The target was the 14 kDa subunit of replication protein A from Decapoda: MVSAADEPRMRVNGATLAQHNGRPVVLMGQVEKIDPSGSMLMVKASDGQSVQVKLQEPLQENLEGLIEIHGFGQGRQVMCQSYVSFPMDYASTFDMDAYDQAIRLLHSVTPNPWKFD

The starting design was a 77-residue minibinder: NKKEFNKIKKKIMDVFMDALIYLASNGTEEKLVKRVAKQAKKDVDKLFKKLEGFDKKKVDELKYLLSIMLEFILSLA

Backbone model:
Amino acid sequence: MVSAADEPRMRVNGATLAQHNGRPVVLMGQVEKIDPSGSMLMVKASDGQSVQVKLQEPLQENLEGLIEIHGFGQGRQVMCQSYVSFPMDYASTFDMDAYDQAIRLLHSVTPNPWKFD
Amino acid sequence: NKKEFNKIKKKIMDVFMDALIYLASNGTEEKLVKRVAKQAKKDVDKLFKKLEGFDKKKVDELKYLLSIMLEFILSLA
């Protein structure tokens, strides 16, 4: 029995998220929308795709800008376990294209030691 | 065992991803990129020493992945 703490979290973008159904992931992106209940975010991933992020509890704070979502993949959405928000000046200077290139590189290597199944 | 291999593999990936995020946040001047890449390689090399005795094929596959990723970091300059 392997706990989630011992399994590597795979960093993903919108295009690669579905490969990690039920697996630990990290999604970095820009907050686009927060639904009225505060229980769901739309996050623009590093590849420009909008990803739905389901929160465990409704937000008690305003979120905007760059965030890093830690959770697990579920189809085209992330079930959030925790997140890290960044100061707004980091959001304006963060090189998202370089980050996305690294994500694509991580998923392109064959054989890929990070892939499960 | 597989649990220990995966634990070290996670640490190696964390070293690389922390270096990338640092550069994405702070810029990619050549001197900075080279310093960050050198430190990351040093840290990764220490972690690979802990993989002595594990399946050589799996270790070599991980080394190949990391060589590609370090080359990517250097290309940011």

The binder's first and third helices lay against a largely nonpolar site. This comprised a target helix bearing Tyr99, Ala102, Leu105 and Leu106, flanked by loops carrying Phe94 and Asp95 at one end and Pro113 and Trp114 at the other. Nothing here was measured; every structure and outcome is a prediction.

## Mutant 1: K9W+L20M

Binder Lys9 hydrogen-bonded to the backbone of target Pro113 and touched Trp114, while binder Leu20 rested on target Tyr99 and Ala102. With both replaced, computed binding went down sharply. No reliable pose emerged, so contacts could not explain the loss or assign it to either replacement.

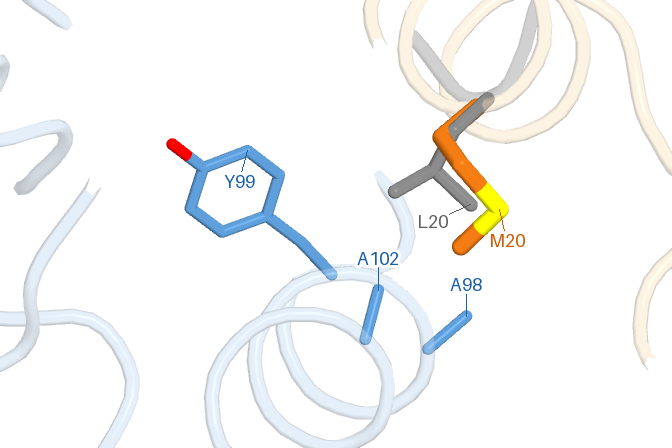
L20M laid onto the earlier pose near target Tyr99 and Ala102, with the old side chain gray, the new one orange and target residues blue. Only one of the repeated predictions is pictured each time, with dashes for its possible hydrogen bonds; some don't hold up in repeat predictions, and the text doesn't count them.

## Mutant 2: L20V

Binder Leu20, against target Tyr99 and Ala102, was shortened to valine. The modelled interface improved greatly, and this became the working design. Val20 touched only Ala102, while binder Phe16 now reached target Ala102 and Leu106. A compact nonpolar side chain probably let the helices settle together more comfortably.

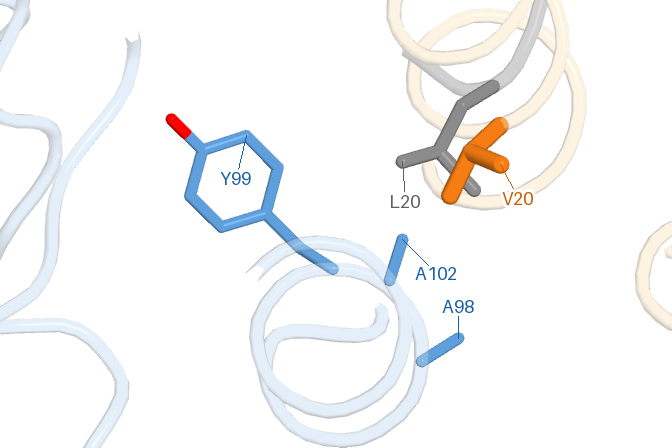
L20V beside target Ala98, Tyr99 and Ala102.

## Mutant 3: I21V+A24G

Binder Ile21 touched target Arg11 and Tyr99; binder Ala24 met target Phe94 and Asp95, sharing a backbone hydrogen bond with the latter. Trimming both sent computed binding steeply down. Val21 kept only Tyr99, and Gly24 only the hydrogen bond. Lost packing and glycine's tendency to loosen helices may both have contributed.

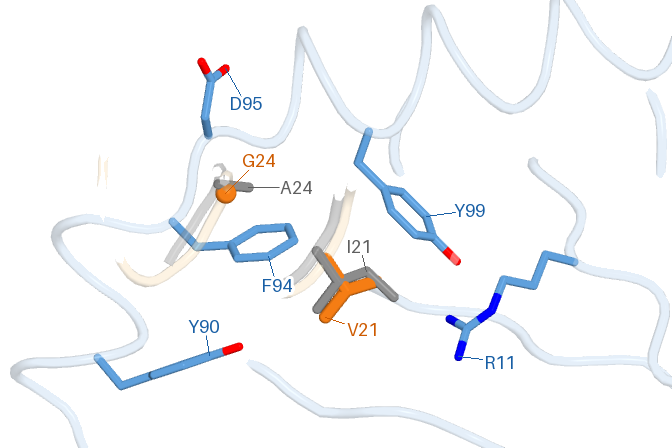
I21V+A24G near target Arg11, Phe94, Asp95 and Tyr99.

## Mutant 4: I21F+E61M

Binder Ile21 lay against target Arg11 and Tyr99, and binder Glu61 against target Pro111. The modelled interface deteriorated. The binder adopted a different pose, with Met61 on target Phe86, Tyr90 and Phe94, and Phe21 lacking a stable partner. Either the ring fitted poorly or methionine favored another nonpolar patch, perhaps both.

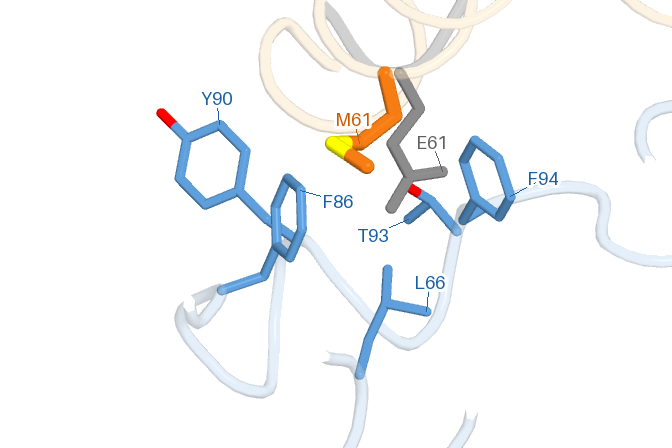
E61M near target Phe86, Tyr90 and Phe94, with the old binder laid onto the new pose.

## Mutant 5: K3R+F72T

Binder Lys3 had no lasting target contact, whereas binder Phe72 covered target Gln101, Ala102 and Leu105. Computed binding went far down. Arg3 remained unengaged, and Thr72 lost Gln101, although binder Ser75 gained a hydrogen bond to it. Removing the broad aromatic face was the likelier cause, though it was not tested alone.

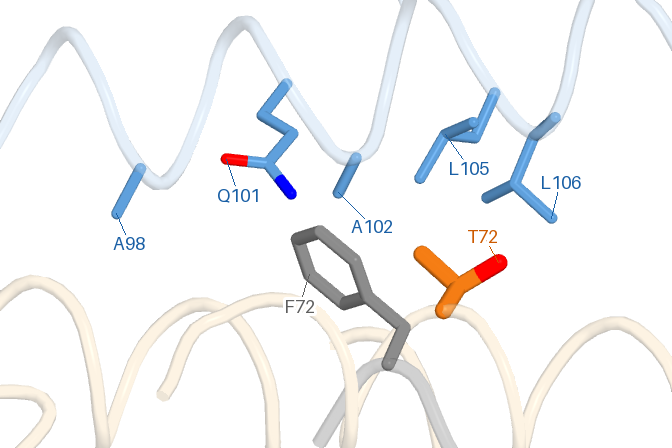
F72T beside target Gln101, Ala102 and Leu105.

## Mutant 6: K10S+A24I

Binder Lys10 touched target Pro8, and binder Ala24 sat against target Phe94 and Asp95. This pair made the modelled interface deteriorate. Ser10 added target Trp114 and Ile24 added Tyr99, but the backbone hydrogen bond to Asp95 disappeared. The branched isoleucine may have held the two backbones apart.

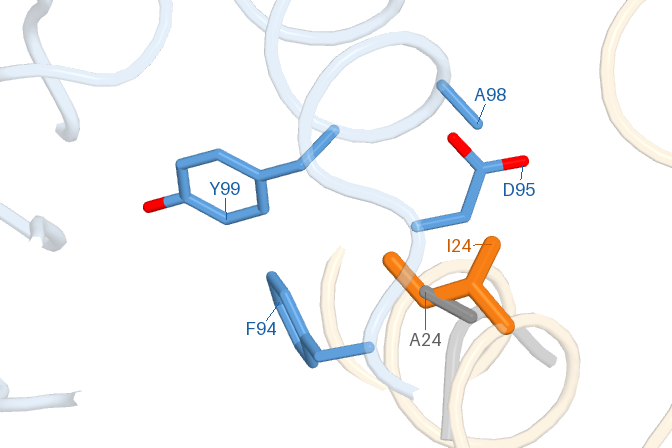
A24I near target Phe94, Asp95 and Tyr99.

## Mutant 7: S25I+I68L

Binder Ser25 contacted target Tyr90, and binder Ile68 contacted target Leu105. Computed binding went up, and both replacements joined the working design. Ile25 spanned target Tyr90 and Phe94, while Leu68 only grazed Leu105 and Val109. Nonpolar cover for the two aromatic rings plausibly helped, but the replacements' effects were not separated.

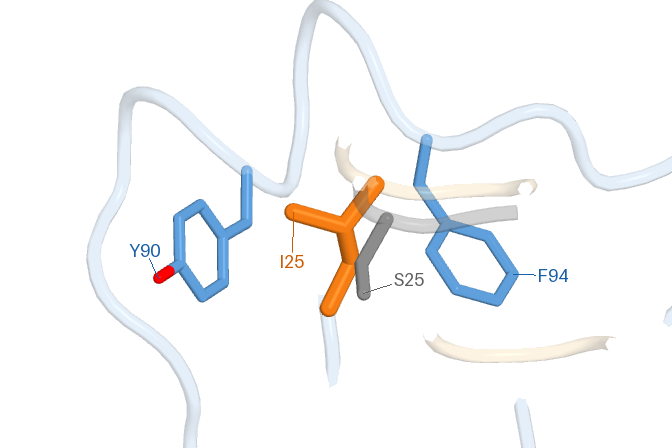
S25I beside target Tyr90 and Phe94.

## Mutant 8: A24L

Leucine replaced binder Ala24, the neighbor of target Phe94 and backbone partner of Asp95. The modelled interface deteriorated. Leu24 reached target Phe94, Ala98 and Tyr99 but gave up Asp95 and its hydrogen bond. As with isoleucine, extra side-chain contact apparently could not repay the loss of a close backbone approach.

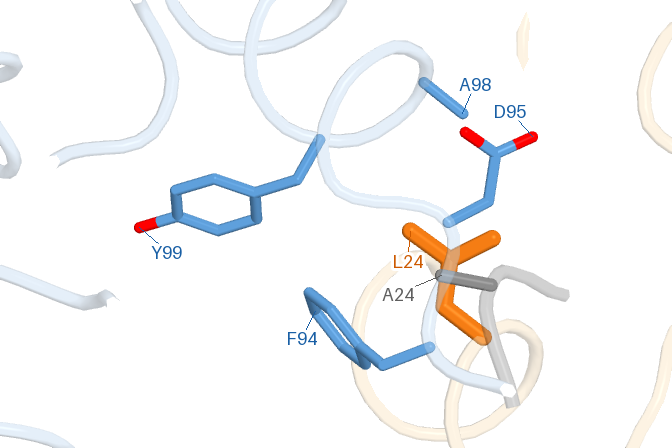
A24L among target Phe94, Asp95, Ala98 and Tyr99.

## Mutant 9: I25M

Binder Ile25, lying across target Tyr90 and Phe94, became methionine. Computed binding held about level, so isoleucine stayed. Met25 kept Phe94 and exchanged Tyr90 for target Phe86, suggesting that this aromatic patch accepted more than one nonpolar shape.

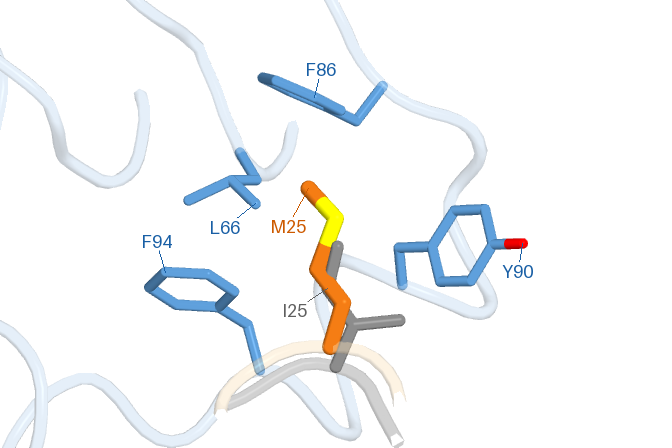
I25M near target Phe86, Tyr90 and Phe94.

## Mutant 10: L76F

Binder Leu76, which just brushed target Ala98, was enlarged to phenylalanine. Computed binding went down. Phe76 rested more fully on Ala98, so the contacts offered no explanation for the decline.

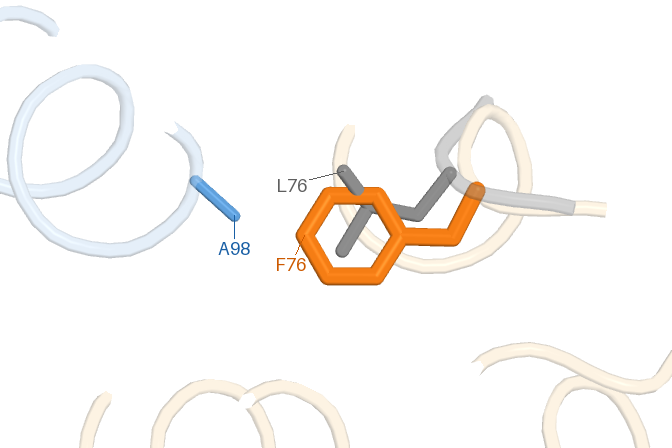
L76F beside target Ala98.

## Mutant 11: K2G

Binder Lys2 made only glancing contact with target Asp117. With glycine there, the modelled interface fared about the same, and the working design kept lysine. Gly2 had no consistent partner; this peripheral side chain probably contributed little.

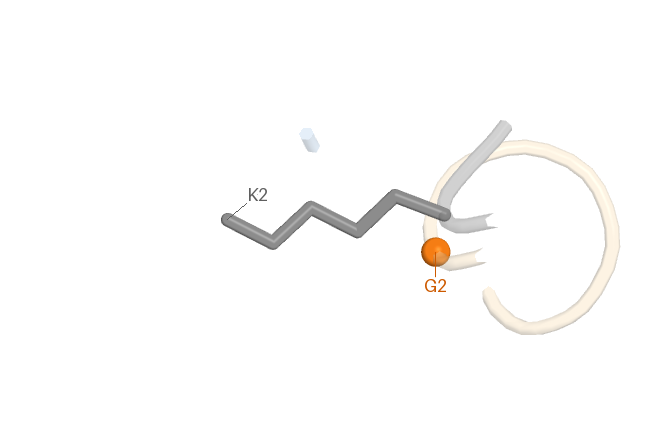
K2G with the old binder laid onto the new pose and no target residue near enough to draw.

## Mutant 12: K10G+F16L

Binder Lys10 touched target Pro8 and Phe116, and binder Phe16 touched target Ala102 and Leu106. The modelled interface improved, and both replacements were carried forward. Gly10 merely skimmed target Pro8 and Trp114, and Leu16 had no persistent contact, but binder Lys58 gained a salt bridge to target Asp117. Less bulk may have allowed a favorable adjustment, though neither replacement could be credited alone.

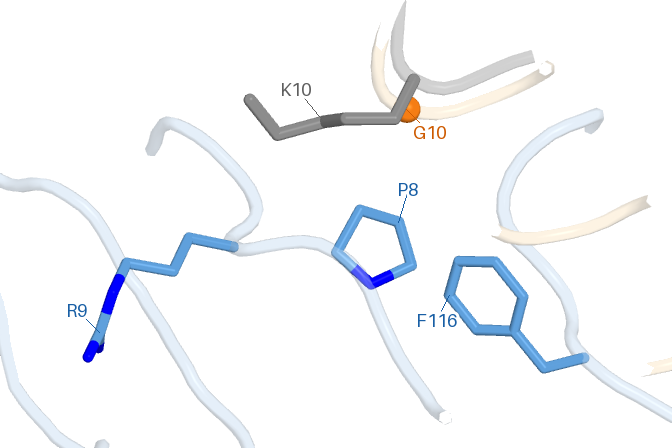
K10G near target Pro8, Arg9 and Phe116.

## Mutant 13: V20F

Binder Val20, seated on target Ala102, became phenylalanine. A large deterioration of the modelled interface followed. Phe20 still touched Ala102, but binder Ala24 lost its packing against target Asp95. The ring probably wedged the helices apart, consistent with valine's advantage over leucine.

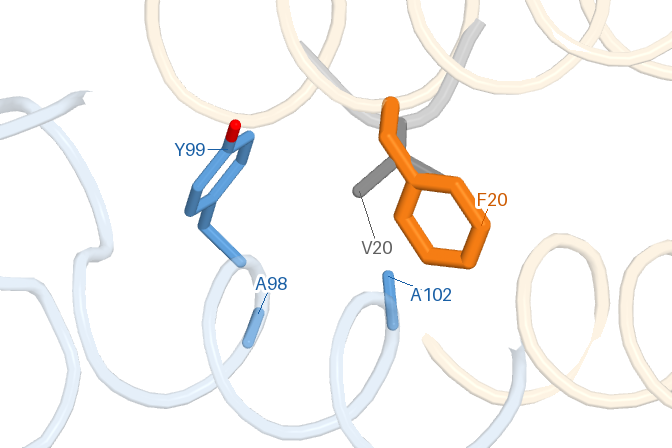
V20F beside target Ala98, Tyr99 and Ala102.

## Mutant 14: V20S+L62R

Binder Val20 rested on target Ala102, while binder Leu62 lightly touched target Pro113. Computed binding went down heavily, and the mutant had no dependable pose to inspect. Serine may have been too polar for its surroundings, or arginine may have disturbed the fit near the target loop.

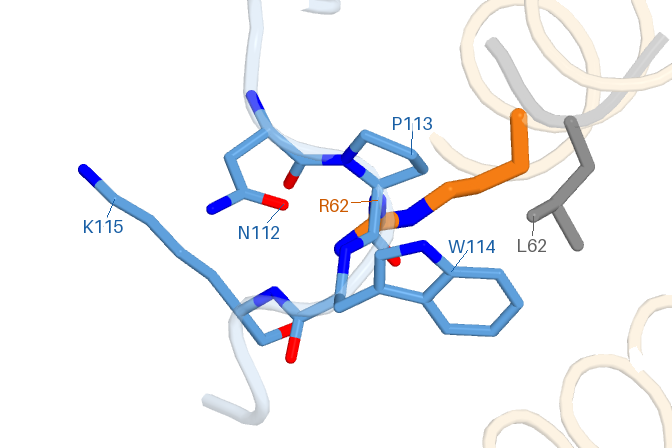
L62R laid onto the earlier pose near target Pro113, Trp114 and Lys115.

## Mutant 15: N6E+M13Q

Binder Asn6 touched target Phe116, and binder Met13 lay among target Met10, Leu106 and Trp114. Computed binding was essentially unchanged, and neither replacement was kept. Glu6 retained Phe116 and hydrogen-bonded to the backbone of target Asp117; Gln13 lost Met10 but bonded to the backbone of target Arg11. These gains may have been offset by Glu6's negative charge near Asp117 and the loss of binder Lys58's salt bridge.

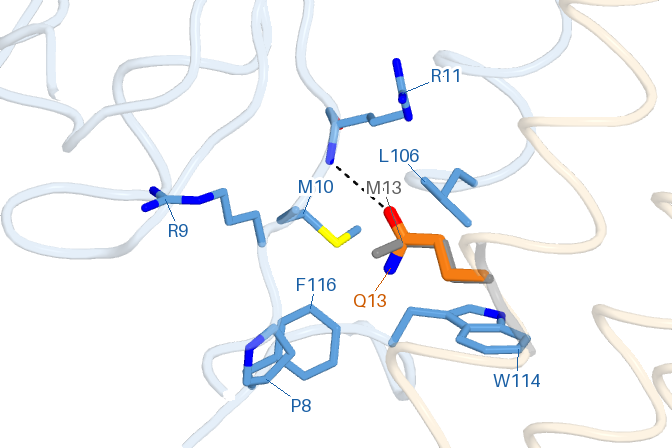
M13Q among target Met10, Arg11, Leu106 and Trp114.

## Mutant 16: L65G

Binder Leu65 contacted target Leu106, Val109, Pro113 and Trp114. On removal of its side chain, computed binding went up, and glycine entered the working design. Gly65 only brushed Pro113 and Trp114, but binder Met13, Leu16 and Ile21 gained target Phe116, Trp114 and Met28, respectively. The freed space probably let the target fit more closely against the binder's first helix.

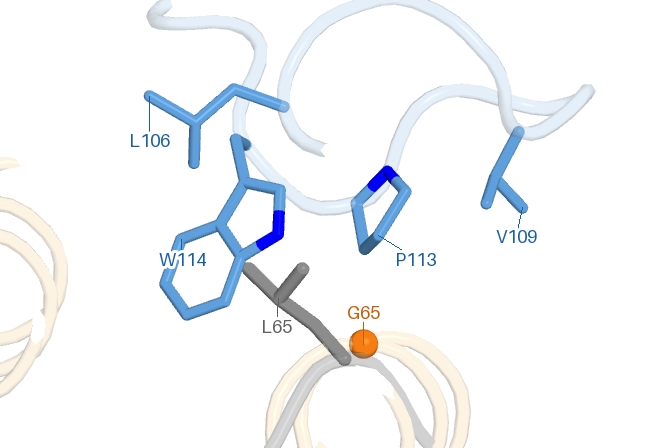
L65G near target Leu106, Val109, Pro113 and Trp114.

## The resulting design and what the predictions favor

The best design carried K10G+F16L+L20V+S25I+L65G+I68L, and its computed binding was far above that of the start: NKKEFNKIKGKIMDVLMDAVIYLAINGTEEKLVKRVAKQAKKDVDKLFKKLEGFDKKKVDELKYGLSLMLEFILSLA

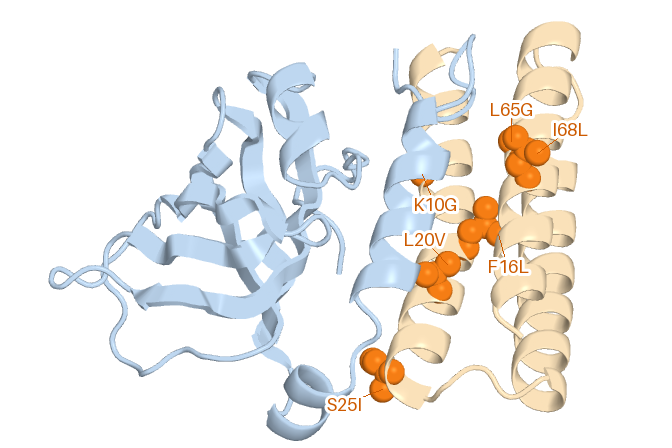
The whole final complex, with the target pale blue, the binder pale orange and side chains that differ from the start as orange spheres.

The predictions favored a nonpolar binder face with bulk in selected places. Binder Met13, Met17 and Ile21 formed its middle, around target Tyr99, Leu106 and Trp114, while aromatic Phe72 covered the target helix. Binder position 25 accepted isoleucine or methionine against target Phe94. At the edge, binder Lys9 hydrogen-bonded to the target backbone, and Lys7 and Lys58 paired with target Asp6 and Asp117.

Where the chains came close, the models preferred small binder residues: valine at 20 against target Ala102, alanine at 24 for the backbone bond to target Asp95, and glycine at 65 beside target Trp114. They argued against larger side chains at binder positions 20 and 24, and against phenylalanine at 76. Less certainly, because these came in pairs, they also disfavored tryptophan at 9, serine at 20, resizing Ile21, glycine at 24 and removing the ring at 72.